# Designing a nanobody against a Pumilibacter KOW domain protein

Target, a KOW domain-containing RNA-binding protein from Pumilibacter (possibly one domain of it): MCYNKMYAFEFPGVGQAAQSRMGHDKGRIYLIAAVVGKDFVLLTDGDKRPLAKLKTKRVKHLKPLGESEQAKTAFASGGLTDSAVRKILKEFSGNAKN

Starting nanobody, numbered sequentially: QVQLQESGGGLVQAGGSLRLSCAASGNLSNVIFMGWYRQAPGKEREFVASIDRDGDTLYADSVKGRFTISRDNAKNTVYLQMNSLKPEDTAVYYCAVLLRTNIRRLTFKIYWGQGTQVTVSS

The predicted pose of the binder on its target:
Amino acid sequence: MCYNKMYAFEFPGVGQAAQSRMGHDKGRIYLIAAVVGKDFVLLTDGDKRPLAKLKTKRVKHLKPLGESEQAKTAFASGGLTDSAVRKILKEFSGNAKN
Amino acid sequence: QVQLQESGGGLVQAGGSLRLSCAASGNLSNVIFMGWYRQAPGKEREFVASIDRDGDTLYADSVKGRFTISRDNAKNTVYLQMNSLKPEDTAVYYCAVLLRTNIRRLTFKIYWGQGTQVTVSS
Repeated sequence: MCYNKMYAFEFPGVGQAAQSRMGHDKGRIYLIAAVVGKDFVLLTDGDKRPLAKLKTKRVKHLKPLGESEQAKTAFASGGLTDSAVRKILKEFSGNAKN
Repeated sequence: QVQLQESGGGLVQAGGSLRLSCAASGNLSNVIFMGWYRQAPGKEREFVASIDRDGDTLYADSVKGRFTISRDNAKNTVYLQMNSLKPEDTAVYYCAVLLRTNIRRLTFKIYWGQGTQVTVSS
């Protein structure tokens, strides 16, 4: 089955930043490391949820914050580090209020 | 390769309870979460509940407060305690395990069980 239109969704997508709307981590900011079906994403903040310990979250419990081409490229190449995740996410701190 | 064995399904009256079990075996080195999905006739498979490596749980809105997912790490077994069952809970319930398939690349695969029928009569 082709999901070209759904995969071209503005949200969610790998390399996007998002803020939790609900749960113990409400307000926390993550990068999306993977999209699982239509309902879930795997998240990392490079800190409490490093790349080795991705957090599962429902798409509907997230507020989109934007995209990072740096993150998209790094996820594709497999070269992303936890420190790079933290650095990228700092760029989205101001967007958390949108 | 991962193998999943569900059990605990059956017929129950509305308001009753059932407990599903799913034993996982094989290469489980990089499990992201274990969980349950369900599929009623003529409907798409839908998420029910999941539990990750830290024990954090997620529930579909339709089951929250009635269903509880838990895990026995020693047995690689996940359980779904289903209370206050309603006829709309009738479905085939599938165990699911999401694995990270490559430590250097962020690639993933979902493994599915064979399913166990849950029927809730009014």

All structures and outcomes here are computed predictions, and none has been checked by experiment.

## Round 1

Q: The binder's Phe33 (CDR1) packs on target Thr56, and its Leu98 (CDR3) on target Leu42. Its Asp52 (CDR2) and Ile110 (CDR3) graze target Arg49 and Val36, respectively. What does F33T/D52S/L98R/I110H do?

A: It ranks worse, with no reliable binding pose. A charge beside the target's nonpolar Leu42 may be costly, but the four effects cannot be separated.

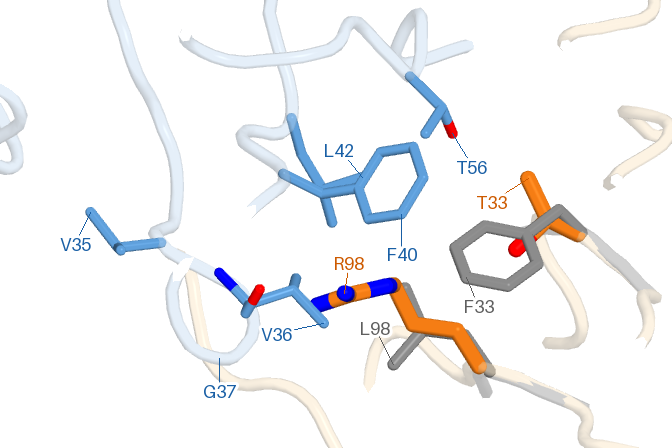
L98R and F33T, laid onto the earlier design's pose near target Val36, Phe40, Leu42 and Thr56, with old side chains gray, new ones orange and target residues blue. Dashes in these pictures mark polar contacts in a single prediction; some don't hold up in repeat predictions, and the text doesn't count them.

## Round 2

Q: In CDR2, Asp54 forms salt bridges with target Arg49 and Lys53. What happens when D54K reverses its charge?

A: Predicted affinity decreases, and the pose becomes uncertain. Lysine probably repels the two positive residues that aspartate attracts.

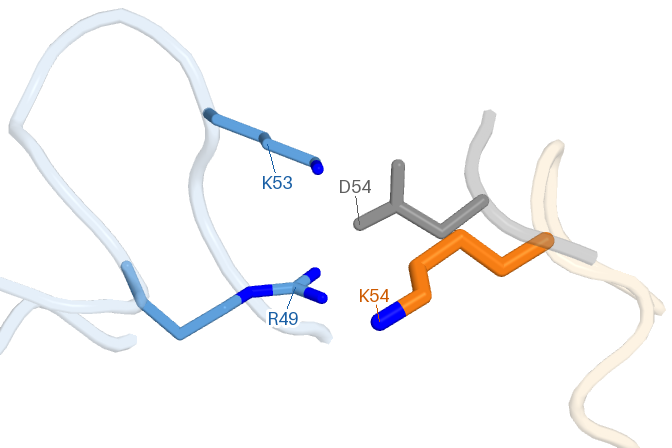
D54K with target Arg49 and Lys53.

## Round 3

Q: Phe108 in CDR3 rests on the target's Ala34, Leu42 and Leu54. How does F108I fare?

A: It is inferior by the score and cannot be placed confidently. Isoleucine is also hydrophobic, but may be too small to cover this patch.

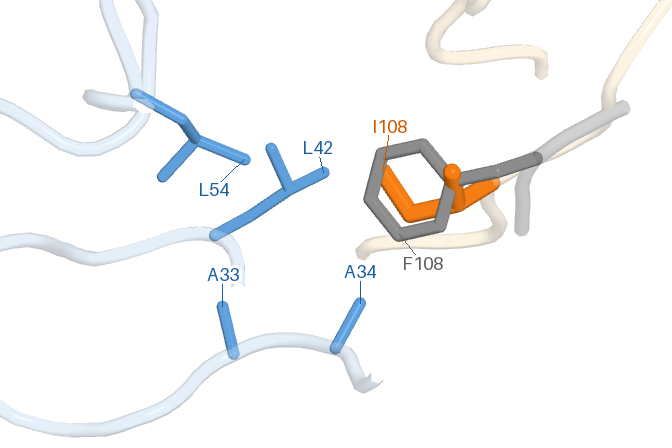
F108I with target Ala33, Ala34, Leu42 and Leu54.

## Round 4

Q: Binder Leu58 (CDR2) lies against target Phe40, Thr56 and Lys57, and binder Leu106 (CDR3) against target Ala33 and Phe75. What if both change along with the salt-bridging Asp54 and the packed Phe108, in D54E/L58E/L106Q/F108R?

A: The variant ranks worse and has no dependable pose. Charges at 58 and 108 plausibly disrupt hydrophobic packing, though neither is tested alone.

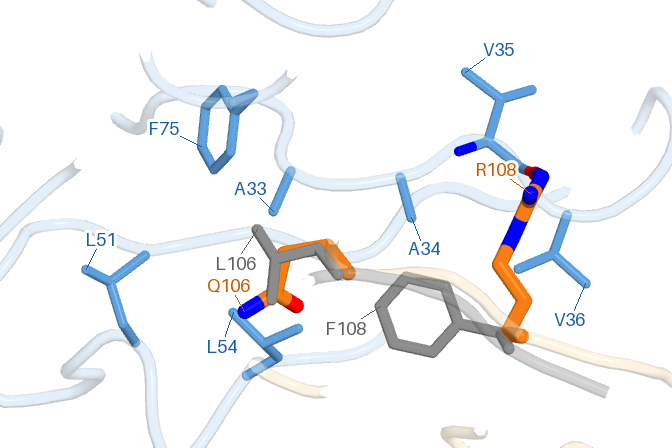
F108R and L106Q with target Ala33, Ala34, Leu51, Leu54 and Phe75.

## Round 5

Q: L98I swaps the binder leucine touching target Leu42 for its isomer. What follows?

A: Predicted affinity decreases, and no clear pose emerges. Isoleucine branches closer to the backbone, which may fit poorly here.

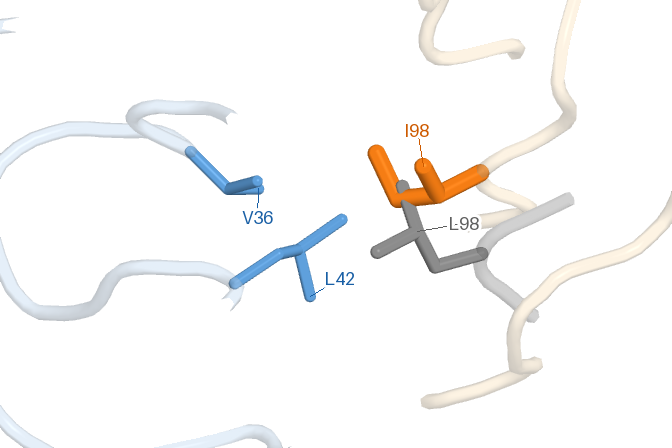
L98I with target Val36 and Leu42.

## Round 6

Q: Arg100 in CDR3 hydrogen-bonds to the backbone of target Leu51. How does D54S/R100I/F108W/I110S do, replacing it along with the binder's salt-bridging Asp54, packed Phe108 and peripheral Ile110?

A: It ranks worse, again without a trustworthy pose. Lost polar contacts or an oversized tryptophan could each contribute.

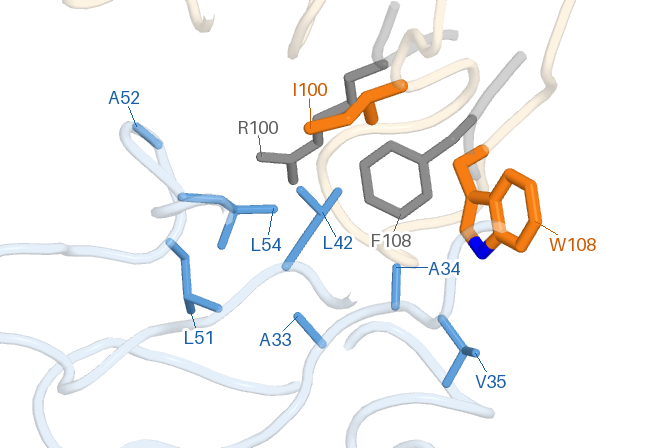
F108W and R100I with target Ala34, Leu42, Leu51, Ala52 and Leu54.

## Round 7

Q: Asp56 in CDR2 pairs with target Arg49 and Lys55. What is the effect of D56S?

A: The ranking is about the same. Ser56 makes no steady contact, and binder Leu106 leaves target Ala33. The lost salt bridges apparently add little, perhaps because water competes for the charges.

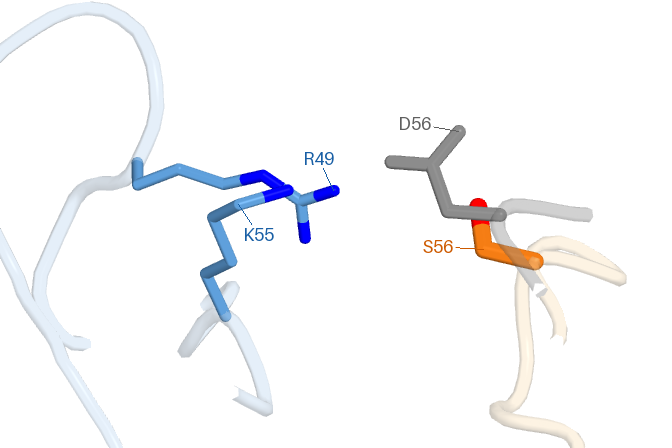
D56S with target Arg49 and Lys55.

## Round 8

Q: What does F33P do, putting proline where the CDR1 phenylalanine meets target Thr56?

A: Predicted affinity is essentially unchanged. Pro33 only brushes target Thr56, so the aromatic ring seems dispensable.

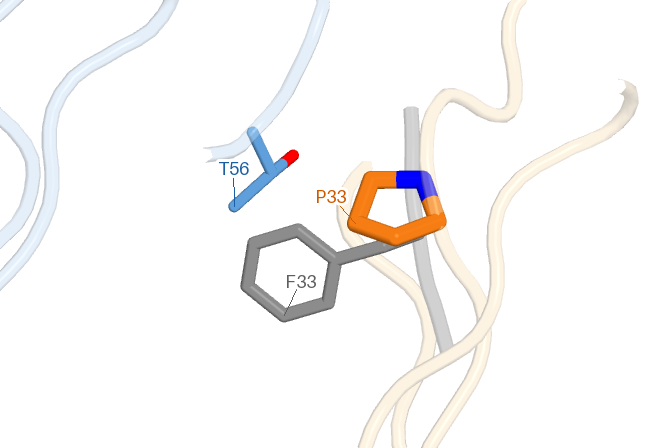
F33P with target Thr56.

## Round 9

Q: L98F places an aromatic ring where the binder's leucine contacts target Leu42. How does it compare?

A: The two are about level. Phe98 reaches both Val36 and Leu42 of the target, while the binder's framework Glu44 loses its salt bridge to target Lys38. Like leucine, phenylalanine branches further out than isoleucine, which may explain why it is tolerated.

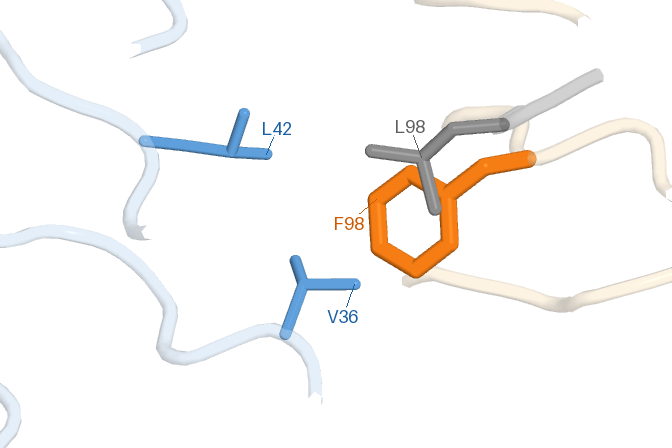
L98F with target Val36 and Leu42.

## Round 10

Q: D54E lengthens the binder's acidic side chain that bridges target Arg49 and Lys53. What results?

A: The ranking barely moves, so the starting sequence remains the working design. Glu54 loses target Arg49 but keeps the bridge to Lys53 and packs against it. Together with round 2, this suggests that charge matters more than length.

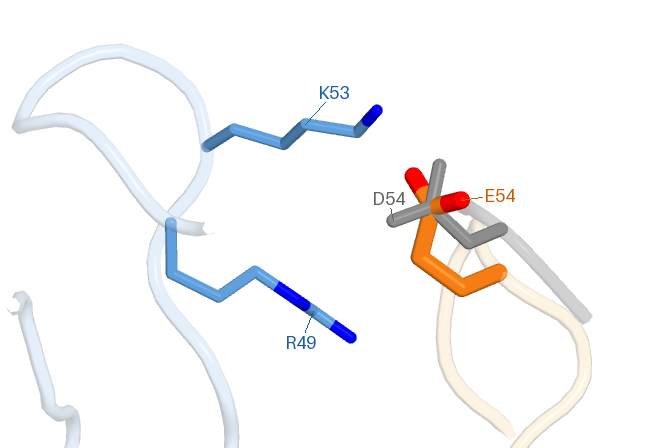
D54E with target Arg49 and Lys53.

## Round 11

Q: Binder Leu106 packs on target Ala33 and Phe75. How does the polar mutation L106Q fare alone?

A: Predicted affinity increases, and this becomes the working design. Gln106 retains target Phe75, and binder Ile103 now packs on target Ala52, hinting that CDR3 settles differently. Round 4 included this mutation, so its companions probably caused that decline.

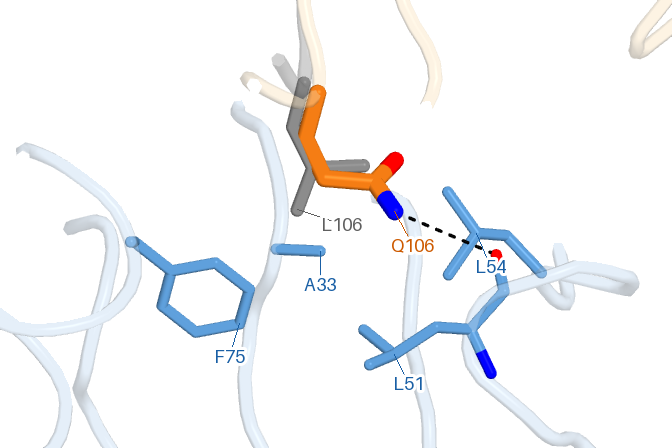
L106Q with target Ala33, Leu51, Leu54 and Phe75.

## Round 12

Q: What does L58Y do at the CDR2 position that packs on target Phe40, Thr56 and Lys57?

A: It is superior by the score and is carried forward. Tyr58 packs on target Phe40, Thr56 and Arg58, and hydrogen-bonds to the Thr56 backbone. A broad ring with a polar tip seems to suit this strand surface, even though binder Asp52 and Asp56 lose salt bridges to target Arg49.

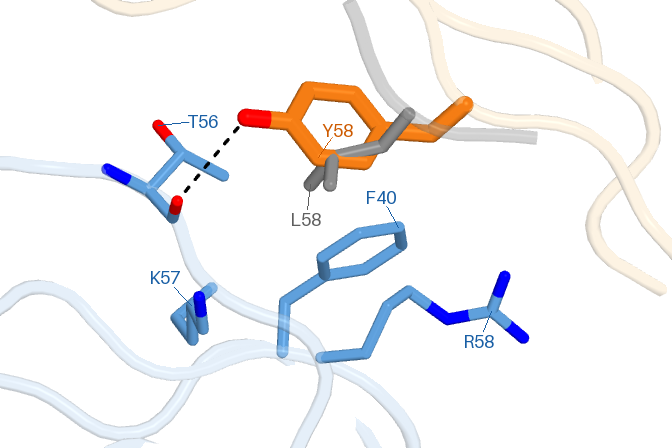
L58Y with target Phe40, Thr56, Lys57 and Arg58.

## Round 13

Q: Binder Ile32 (CDR1) touches target Leu42, and binder Arg104 (CDR3) skims target Gly78. What about I32F/Y58S/R104E/F108L, which also replaces the rings lying on target Phe40 and Leu54?

A: It ranks far worse and yields no reliable pose. Shrinking both aromatic side chains is a likely cause, although the other two mutations may share responsibility.

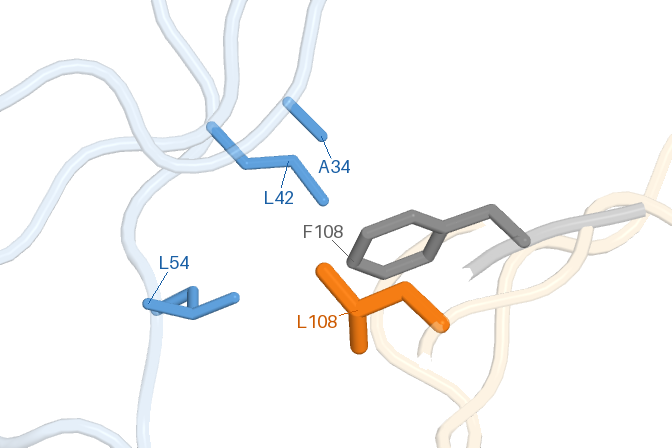
F108L with target Ala34, Leu42 and Leu54.

## Round 14

Q: In the working design, Gln106 packs on target Phe75 and now also hydrogen-bonds to the backbone of target Leu51. What does the reversion Q106L do?

A: Predicted affinity decreases. Leu106 keeps target Phe75 but cannot make the hydrogen bond, and binder Arg100 and Ile103 lose contact with target Ala52. Binder Glu44 gains a bridge to target Lys38, but glutamine's apparent help in seating CDR3 seems to count for more.

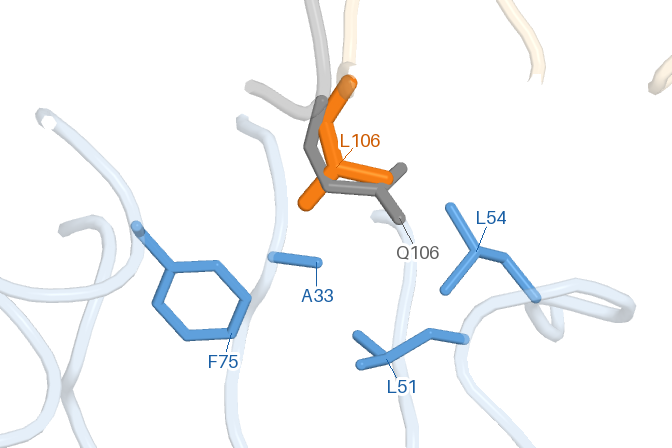
Q106L with target Ala33, Leu51, Leu54 and Phe75.

## Round 15

Q: Binder Arg100 hydrogen-bonds to the backbones of target Leu51 and Ala52, and packs on the latter. How does R100I do by itself?

A: It is far inferior by the score, with no convincing pose. Isoleucine has neither arginine's reach nor its side-chain hydrogen-bond donors, which probably anchor CDR3 to this target loop.

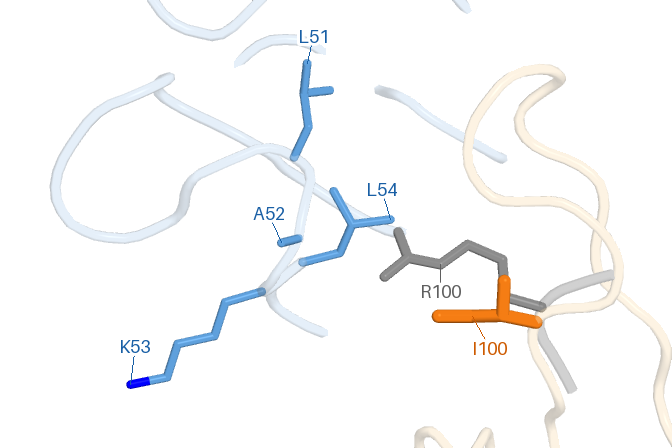
R100I with target Leu51, Ala52, Lys53 and Leu54.

## Round 16

Q: Binder Phe33 now sits on target Val36, and binder Arg104 still skims target Gly78. Arg53 and Thr57 in CDR2 make no steady contact. What does F33L/R53D/T57L/R104A do?

A: It ranks better and becomes the working design. Leu33 packs on target Phe40 and Thr56, while the other three new residues make little or no contact.

Elsewhere, binder Glu44 bridges to target Lys38, binder Asp52 packs on target Thr56, and binder Arg105 hydrogen-bonds to the backbone of target Ser77. Binder Ile103 leaves target Ala52. Repacking may help, as may a less positive binder facing a lysine-rich target, but no single mutation can be credited.

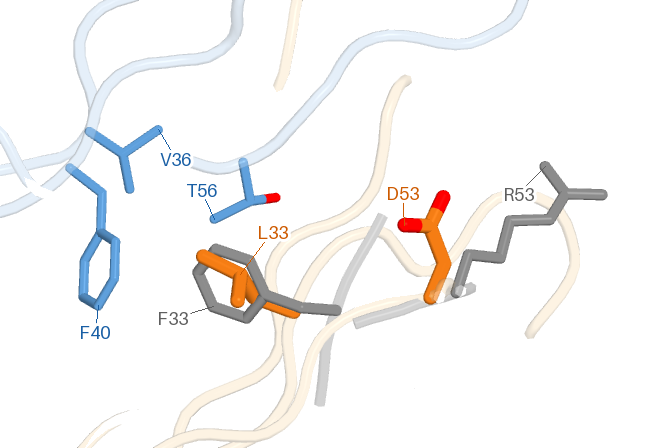
F33L and R53D with target Val36, Phe40 and Thr56.

## Round 17

Q: Ile110 in CDR3 makes only glancing contact with target Val36. What comes of I110R?

A: Predicted affinity increases, and the mutation is kept. Arg110 merely grazes target Val36 and Gly37, while binder Arg100 gains packing on target Leu54. The new residue's own contacts do not explain the gain, which may be indirect.

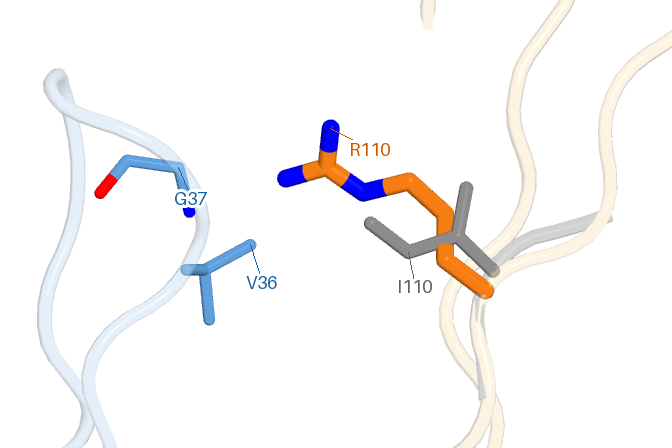
I110R with target Val36 and Gly37.

## What this target wants

The best design carries F33L/R53D/T57L/L58Y/R104A/L106Q/I110R, has a confidently predicted interface and ranks far better than the start.

Final nanobody: QVQLQESGGGLVQAGGSLRLSCAASGNLSNVILMGWYRQAPGKEREFVASIDDDGDLYYADSVKGRFTISRDNAKNTVYLQMNSLKPEDTAVYYCAVLLRTNIARQTFKRYWGQGTQVTVSS

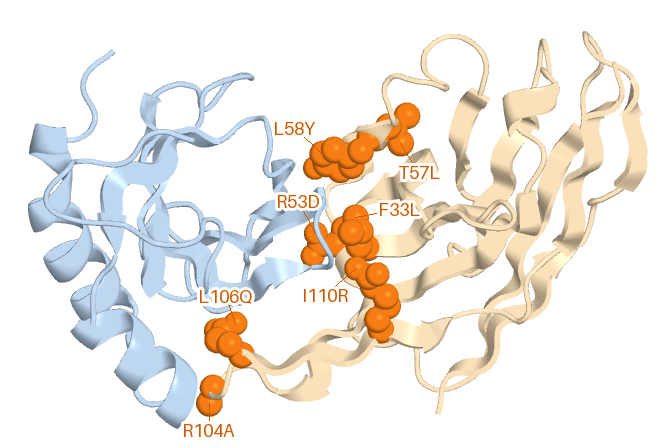
The final complex, with the target pale blue, the binder pale orange and side chains that differ from the start as orange spheres.

The predictions favor hydrophobic cover for the target's strands. Binder Phe108 spans target Ala34, Leu42 and Leu54, with binder Ile32 also on Leu42. Leucine or phenylalanine at binder position 98 can reach target Val36. Target Phe40 is met by binder Leu33, framework Phe47 and Tyr58, where tyrosine adds a backbone hydrogen bond.

They also favor long hydrogen-bond donors in CDR3. Binder Arg100 and Gln106 engage the backbone of the target loop around Leu51, while binder Arg105 reaches the backbone of target Ala76 and Ser77. An acidic residue suits binder position 54, near target Arg49 and Lys53, whereas the salt bridges of binder Asp56 appear expendable.

The predictions argue against lysine at binder position 54, isoleucine at 98, 100 or 108, and leucine in place of glutamine at 106. Every variant that replaces binder Arg100 or Phe108 ranks worse, so those two are the clearest residues to preserve.